Biochemist: Which surface of our target, the bacterial large ribosomal subunit protein uL23, does this nanobody cover?

Target sequence: MPSNRDIILQPVISEKSVRLKEQNKYVFKVDWNANSTEIGKSIEERFKTKVVKVNIIKMPGKKKSLGRYSGKTAHWKKAIVTLKKGEKIKELENI

Starting nanobody: EVQLVESGGGLVQPGGSLRLSCAASGFTYLAYSMSWVRQAPGKGLEWVATIASLSPRADYVDSVKGRFTISRDNAKKSLYLQMNSLRAEDTAVYYCAASDDYGARDEEEFDYRGQGTLVTVSS

Here is the predicted structure of the unmutated complex.
């Protein structure tokens, strides 16, 4: 199993994700095998914040044609993380 | 304008070490997984390593595991590759590349790629 340090891959930056920040929600791409508890703990540890809810959105992998990744691509999934009121992830505020 | 500028290449003897750097600008660095890819003379591009933006998670091609270490500095918008125990087969032009997909490995999957820096490993 990946450690809590390895679960959160990158933020999702889009028009929709920017609107979600107004609702104290942040979107991340996370390891396919991570559950909501692991994701919540990883966010709390990485950003020193408090998470009240994690909603996971599974996305099927894109088709992969060649190389060591024949067949399905490596899967990741999206997680919408809701923080406790008054909490922010400062690293993601000005991007 | 997006720029990825590699540096740190050069001539080194087998068993030696080099540290490559890549300076990024013109895009939201934190939103991208960063990779090194390389092209040996007369060969196609080979993926070398990828690092996530929000965690230390990194993956490497088997031939460099234990010898190469990828790292990044999000504040400086920089990517690094520490190459130890270099071998002749590591001779290549090394490119810094970016994708919003951590799983990107093939050339067409990268959104941005730099002009490269040459690494020559020879006696």
């Amino acid at each position: 199993m990946p450690s809590n340090r390895d679960i959160i891959l990158q933020p999702v930056i889009s028009e929709k994700s920017v609107r979600l920040k107004e609702q104290n929600k942040y979107v991340f791409k996370v390891d396919w095998n991570a559950n909501s508890t692991e994701i919540g703990k990883s966010i709390e540890e990485r950003f020193k914040t408090k998470v009240v809810k994690v909603n996971i959105i599974k996305m099927p992998g894109k088709k992969k044609s060649l190389g060591r990744y024949s067949g399905k691509t490596a899967h990741w999934k999206k997680a919408i993380v809701t923080l406790k009121k008054g909490e922010k992830i400062k690293e993601l505020e000005n991007i | 304008e997006v720029q990825l500028v590699e540096s740190g290449g050069g001539l080194v003897q087998p068993g030696g070490s080099l540290r490559l750097s890549c300076a990024a600008s013109g895009f939201t660095y934190l939103a991208y997984s960063m990779s090194w890819v390389r092209q040996a003379p007369g060969k196609g591009l080979e993926w070398v390593a990828t690092i996530a933006s929000l965690s230390p998670r990194a993956d490497y091609v088997d031939s460099v595991k234990g010898r190469f270490t990828i790292s990044r500095d999000n504040a400086k918008k920089s990517l690094y590759l520490q190459m130890n125990s270099l071998r002749a087969e590591d001779t290549a032009v090394y490119y810094c590349a970016a994708s919003d997909d951590y799983g990107a490995r093939d050339e067409e999957e990268f959104d941005y790629r730099g002009q490269g820096t040459l690494v020559t490993v020879s006696s």

Structural biologist: It covers a strand and helix near the target's N terminus, along with neighbouring hydrophobic and charged side chains. All structures and outcomes here are computed, with no experimental measurement behind them. Numbering runs sequentially along each chain, without an antibody scheme. Each candidate makes one substitution in the parent, the best nanobody so far.

Biochemist: What does p.Leu30Lys do in CDR1?

Structural biologist: Leu30 rests against the target's Leu92. The predicted effect is negative, and the candidate cannot be placed reliably on the target. A charged side chain probably suits that hydrophobic spot poorly.

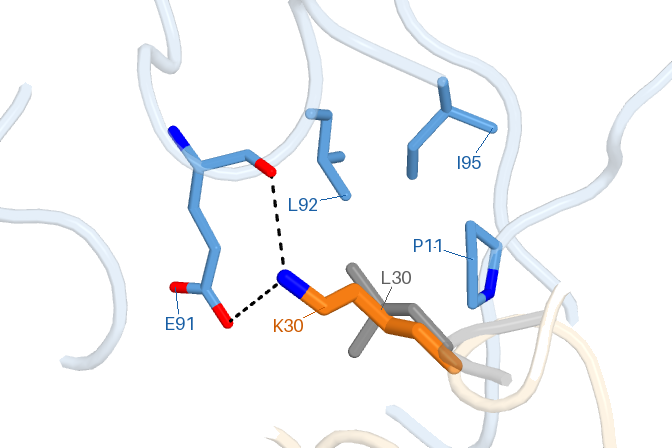
The p.Leu30Lys site, with the old side chain gray, the new one orange, and target Pro11, Glu91, Leu92 and Ile95 blue. Throughout, dashed lines are the polar contacts of just the one model drawn; the discussion ignores those that don't recur across predictions.

Biochemist: And p.Glu109Gly, in CDR3?

Structural biologist: Glu109 only grazes target Lys64. Computed binding is essentially unchanged, so the parent stays. Glycine makes no lasting contact, while the nanobody's Trp47 picks up target Tyr69. The glutamate seems dispensable.

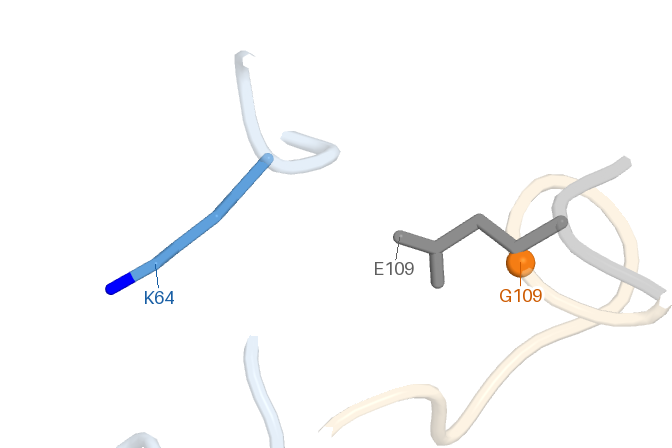
The p.Glu109Gly site with target Lys64.

Biochemist: What about p.Leu54Met, in CDR2?

Structural biologist: Leu54 nestles among target Ile8, Gln10, Pro11, Phe28 and Phe47, and its backbone hydrogen-bonds to Arg46 and the Leu9 backbone. Methionine is predicted to impair binding. No trustworthy arrangement emerges, but since both residues are hydrophobic, the pocket may prefer leucine's branched shape.

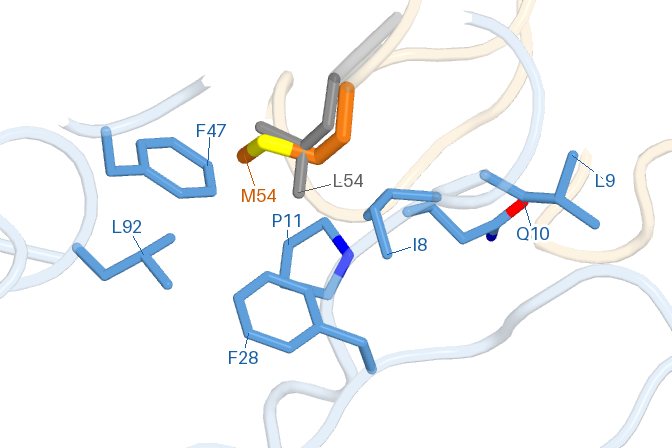
The p.Leu54Met site with target Ile8, Pro11, Phe28 and Phe47.

Biochemist: How does p.Ser33His fare?

Structural biologist: Ser33, in CDR1, hydrogen-bonds to target Gln10. Computed binding goes down sharply, and the nanobody's placement becomes uncertain. There may be too little room for a ring.

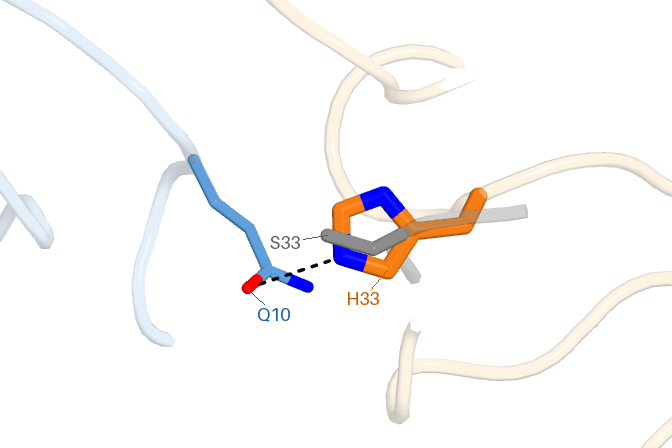
The p.Ser33His site with target Gln10.

Biochemist: Back at position 30, what about p.Leu30Asn?

Structural biologist: This again replaces the leucine lying against target Leu92. The candidate is a much poorer predicted binder, with no dependable model of the complex. Together with lysine, it suggests that this position needs nonpolar surface, of which short, polar asparagine offers very little.

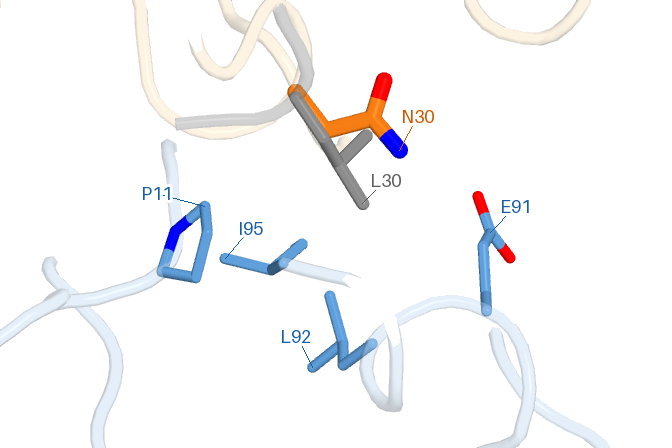
The p.Leu30Asn site with target Pro11, Glu91, Leu92 and Ile95.

Biochemist: What happens with p.Ser55Glu?

Structural biologist: Ser55, in CDR2, sits against target Asp6 and hydrogen-bonds to the Ile8 backbone. The predicted effect is strongly negative. New contacts cannot be assigned reliably, but glutamate would remove the hydroxyl and put extra bulk and negative charge beside an aspartate.

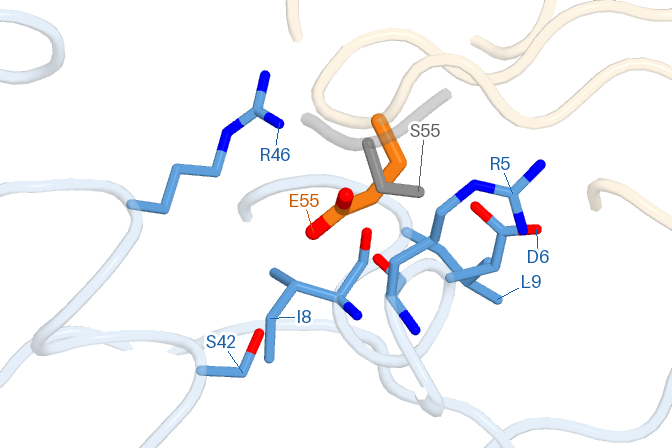
The p.Ser55Glu site with target Arg5, Asp6, Ile8 and Arg46.

Biochemist: And p.Glu108Trp?

Structural biologist: Glu108, in CDR3, has no persistent partner on the target. Tryptophan is predicted to improve binding, and this candidate becomes the parent. The ring lies against target Lys64, Gly71 and Lys72, probably covering surface that glutamate left exposed. Elsewhere, the nanobody's Asp100 gains a salt bridge to target Lys62, Glu107 meets target Leu66, and the Glu109 backbone hydrogen-bonds to target Lys64.

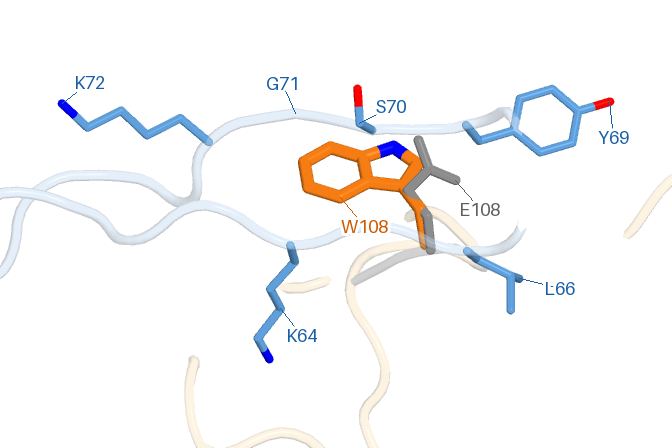
The p.Glu108Trp site, with the old binder overlaid on the new pose, beside target Lys64, Leu66, Gly71 and Lys72.

Biochemist: What does p.Asp101Asn do?

Structural biologist: In this parent, CDR3's Asp101 just brushes target Gln10, Thr73 and Ala74. Computed binding goes up substantially, so Asn101 is carried forward with Trp108. It hydrogen-bonds to the target's Ala74 backbone, and the neighbouring Asp100 gains a salt bridge to target Lys29. A likely reason is that an amide can donate a hydrogen bond, which a carboxylate cannot.

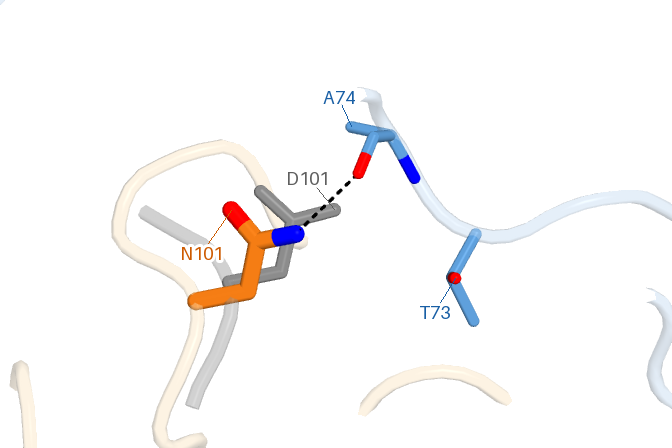
The p.Asp101Asn site with target Thr73 and Ala74.

Biochemist: How about p.Ser53Trp?

Structural biologist: Ser53, in CDR2, hydrogen-bonds to the target's Leu9 backbone through both its own backbone and its hydroxyl. Tryptophan is predicted to impair binding severely, leaving the complex poorly defined. Its bulk probably keeps the backbones from pairing.

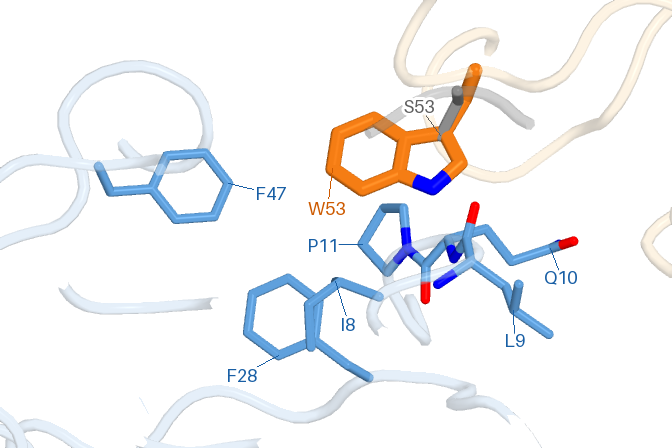
The p.Ser53Trp site with target Ile8, Leu9, Gln10 and Pro11.

Biochemist: Further along that loop, what about p.Arg57Tyr?

Structural biologist: Arg57 touches target Asp6 and Leu9 and forms a salt bridge with Asp31. This candidate is a poorer predicted binder. Tyrosine keeps only the Asp6 contact, and the nanobody's Ser53 and Ser55 lose their side-chain hydrogen bonds to the target backbone. Those losses need not be the cause, since the ring itself may fit poorly.

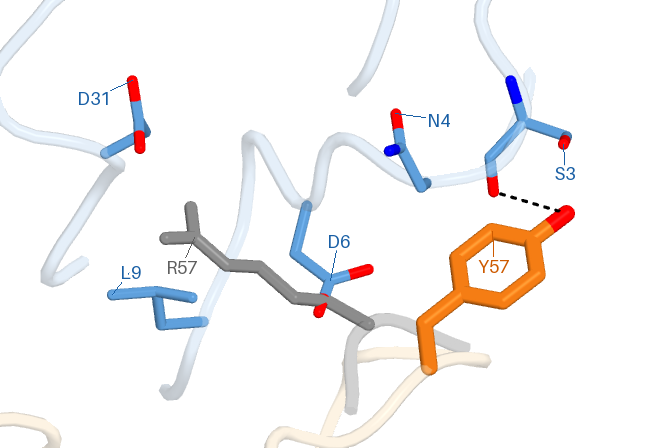
The p.Arg57Tyr site with target Asp6, Leu9 and Asp31.

Biochemist: What comes of p.Tyr102Phe?

Structural biologist: Tyr102, in CDR3, leans on target Leu9. The predicted effect is neutral, and the parent stays. Phenylalanine keeps that contact, although the nanobody's Leu30 loses touch with target Pro11. The hydroxyl appears to add little.

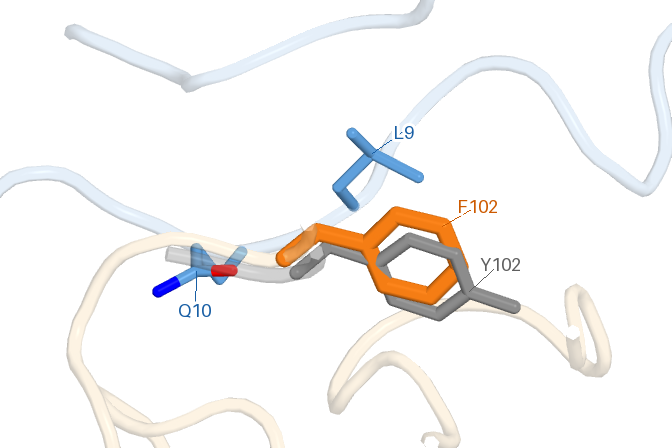
The p.Tyr102Phe site with target Leu9 and Gln10.

Biochemist: And p.Arg57Gly?

Structural biologist: This removes the side chain that reaches target Asp6, Leu9 and Asp31. Computed binding stays about level, and Arg57 is retained. Glycine has no stable contact, and the same serine hydrogen bonds disappear as with tyrosine. Lost contacts therefore don't explain tyrosine's result, which more plausibly reflects a cost of accommodating its ring.

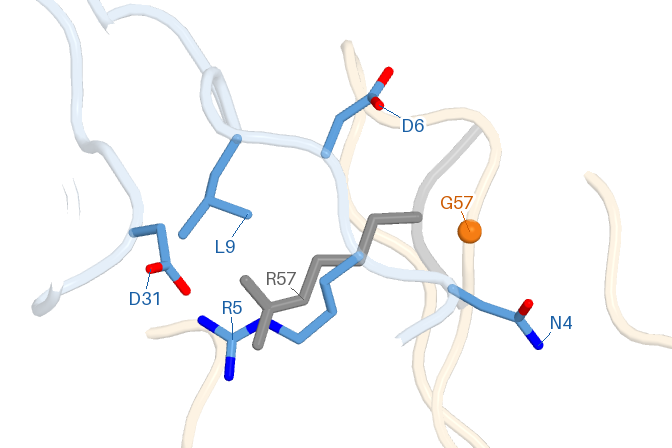
The p.Arg57Gly site with target Asp6, Leu9 and Asp31.

Biochemist: What does p.Ser55Trp do?

Structural biologist: Ser55 still contacts target Asp6 and bonds to the Ile8 backbone. Computed binding goes down steeply. Tryptophan reaches target Asp6, Ser42 and Arg46, and the nanobody's Arg57 gains a hydrogen bond to the Asp6 backbone. However, the Ile8 bond is gone, and the nanobody's Pro56 leaves target Arg5. As with glutamate, a large residue seems to disturb a closely fitted turn.

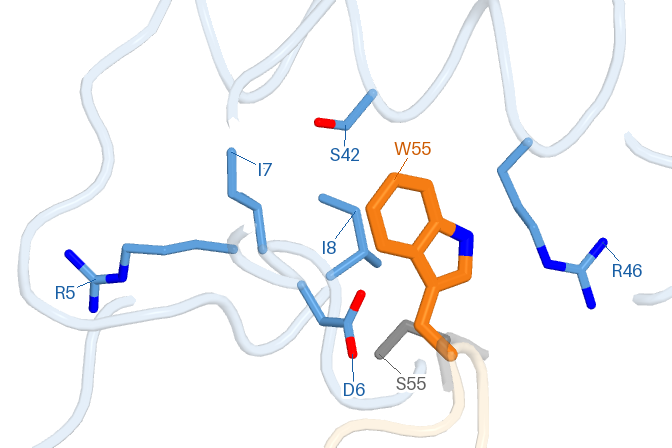
The p.Ser55Trp site with target Asp6, Ile8, Ser42 and Arg46.

Biochemist: How does p.Ser33Ala fare?

Structural biologist: It removes the hydroxyl that bonds to target Gln10. The predicted effect is positive, and Ala33 joins the parent. Alanine only skims Gln10, and the nanobody's Ala31 also loses its backbone hydrogen bond to that residue, so the contacts don't explain the gain. Given the histidine result, small size may matter more than hydrogen bonding here.

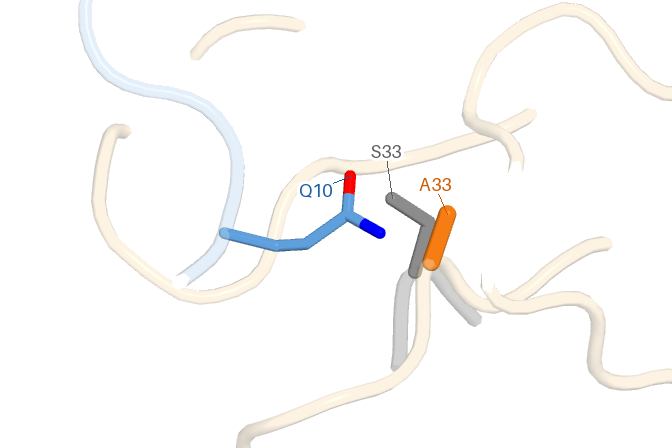
The p.Ser33Ala site with target Gln10.

Biochemist: What about p.Glu107Pro, in CDR3?

Structural biologist: Glu107 has no consistent target contact in this parent. Predicted binding hardly moves, so proline is not kept. It lightly touches target Leu66. The nanobody's Leu30 gains target Ile95, and Glu109 gains target Thr73 and a hydrogen bond to the Ala74 backbone, while Trp108 loses target Leu66 and Thr73. These changes may cancel out.

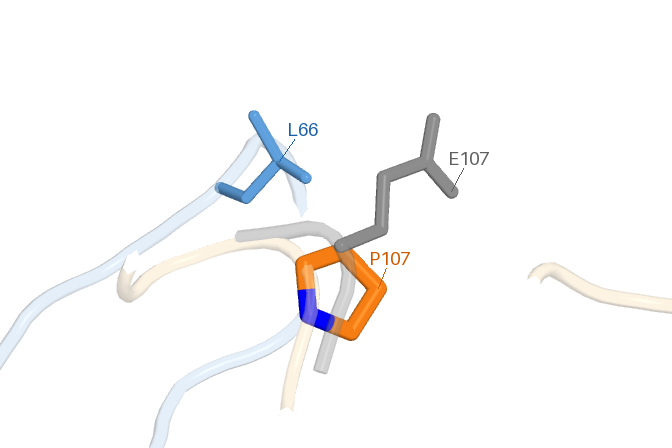
The p.Glu107Pro site with target Leu66.

Biochemist: And p.Thr28Ile, in CDR1?

Structural biologist: Thr28 now makes only glancing contact with target Ile13. The candidate is a comparable predicted binder, and the parent stands. Isoleucine's contact is just as faint, so the position is probably too peripheral to reward added hydrophobicity.

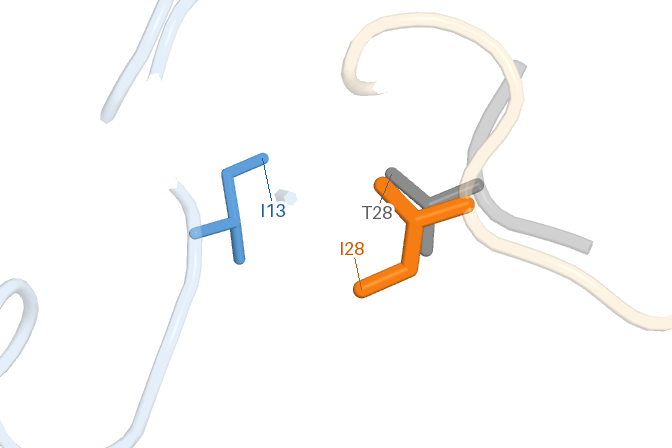
The p.Thr28Ile site with target Ile13.

Biochemist: What happens with p.Asp100Leu?

Structural biologist: Asp100 hydrogen-bonds through its backbone to target Gln10 and Lys29, and forms a salt bridge with Lys29. Leucine is predicted to impair binding greatly. It keeps the Gln10 bond and meets target Ile13, but loses Lys29, and the nanobody shifts. Its Thr28 and Ser55 gain target Ile95 and Leu9, respectively, while Leu30 leaves target Pro11 and the Ser53 and Ser55 hydroxyls lose their backbone partners. The charge pair probably helps hold the interface in register.

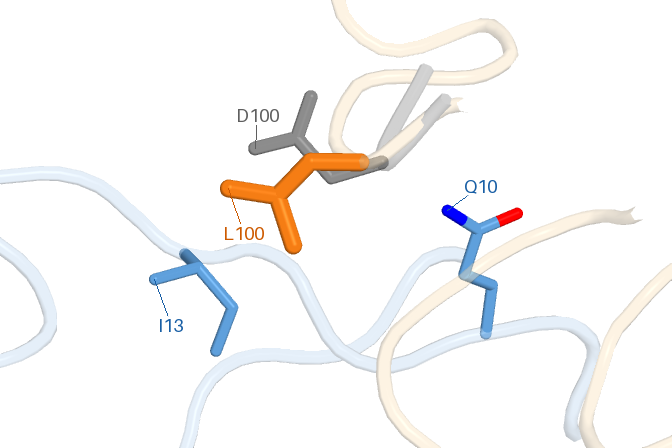
The p.Asp100Leu site, with the old binder overlaid on the new pose, beside target Gln10 and Ile13.

Biochemist: How does p.Ser55Trp behave now that the parent carries Ala33?

Structural biologist: Ser55 has the same target partners, Asp6 and the Ile8 backbone. The predicted effect is again strongly negative. Tryptophan now lies against target Arg5 and Arg46. Once more the nanobody's Arg57 gains the Asp6 backbone bond and its Pro56 loses Arg5. New packing apparently cannot replace serine's fit.

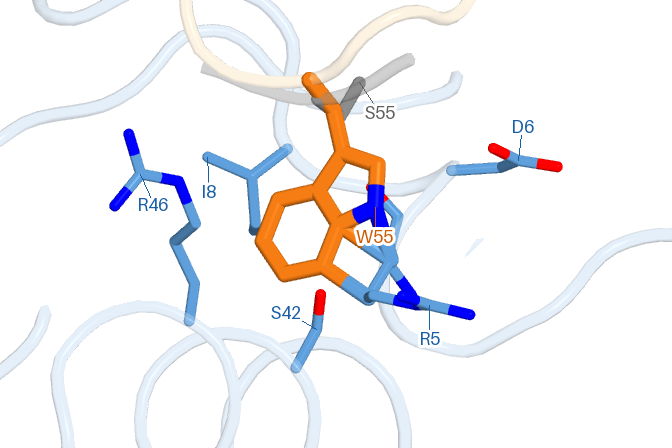
The p.Ser55Trp site with target Arg5, Asp6, Ile8 and Arg46.

Biochemist: And the reversion p.Trp108Glu?

Structural biologist: Trp108 spans target Lys64, Leu66, Gly71, Lys72 and Thr73. Computed binding goes down, so tryptophan stays. Glutamate keeps only Lys64, though the nanobody's Ala31 regains its backbone bond to target Gln10. Even beside lysines, broad packing seems to be worth more than an opposite charge.

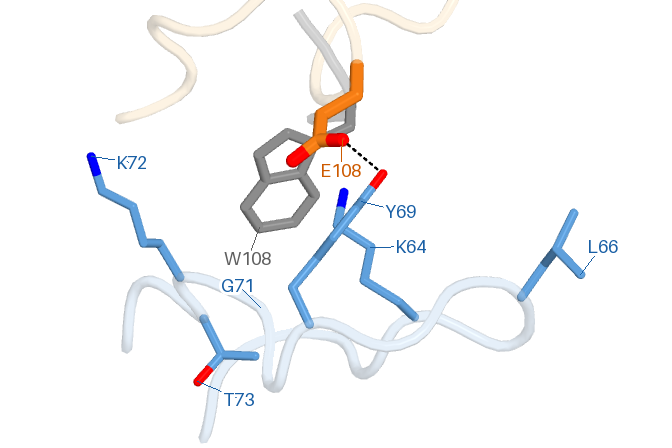
The p.Trp108Glu site with target Lys64, Leu66, Gly71, Lys72 and Thr73.

Biochemist: Which design is best overall?

Structural biologist: The one combining p.Glu108Trp, p.Asp101Asn and p.Ser33Ala. It is a far better predicted binder than the starting nanobody, and its interface is modelled with confidence.

Final sequence: EVQLVESGGGLVQPGGSLRLSCAASGFTYLAYAMSWVRQAPGKGLEWVATIASLSPRADYVDSVKGRFTISRDNAKKSLYLQMNSLRAEDTAVYYCAASDNYGARDEWEFDYRGQGTLVTVSS

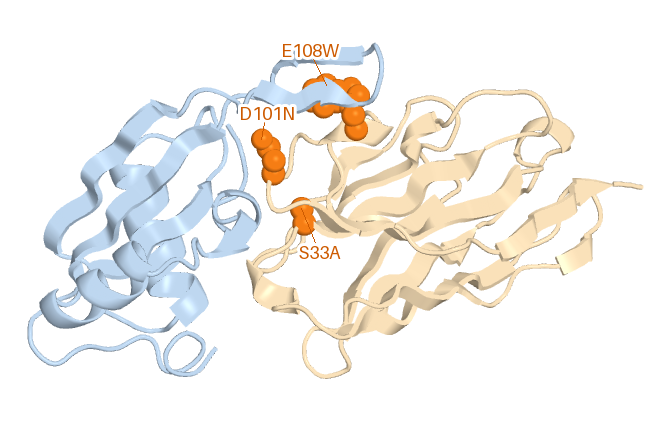
The whole final complex, with the target pale blue, the nanobody pale orange, and its substituted Ala33, Asn101 and Trp108 side chains as orange spheres.

Biochemist: So what does this target want from a binder?

Structural biologist: The predictions favor a CDR2 paired with the target's Leu9 backbone, with small serines at 53 and 55 flanking a leucine at 54 that fills the hydrophobic pocket. In CDR1, they favor a hydrophobic residue at 30 and a small one, alanine, at 33. In CDR3, they favor aspartate at 100 facing target Lys29, a neutral amide at 101 for the target's Ala74 backbone, and a broad aromatic at 108 over target Lys64 and its neighbours.

Nanobody positions 28, 102, 107 and 109 tolerate the substitutions tried, and 57 accepts glycine but not tyrosine. The predictions argue against polar residues at 30, methionine at 54, leucine in place of the acid at 100, and bulk at 33, 53 or 55.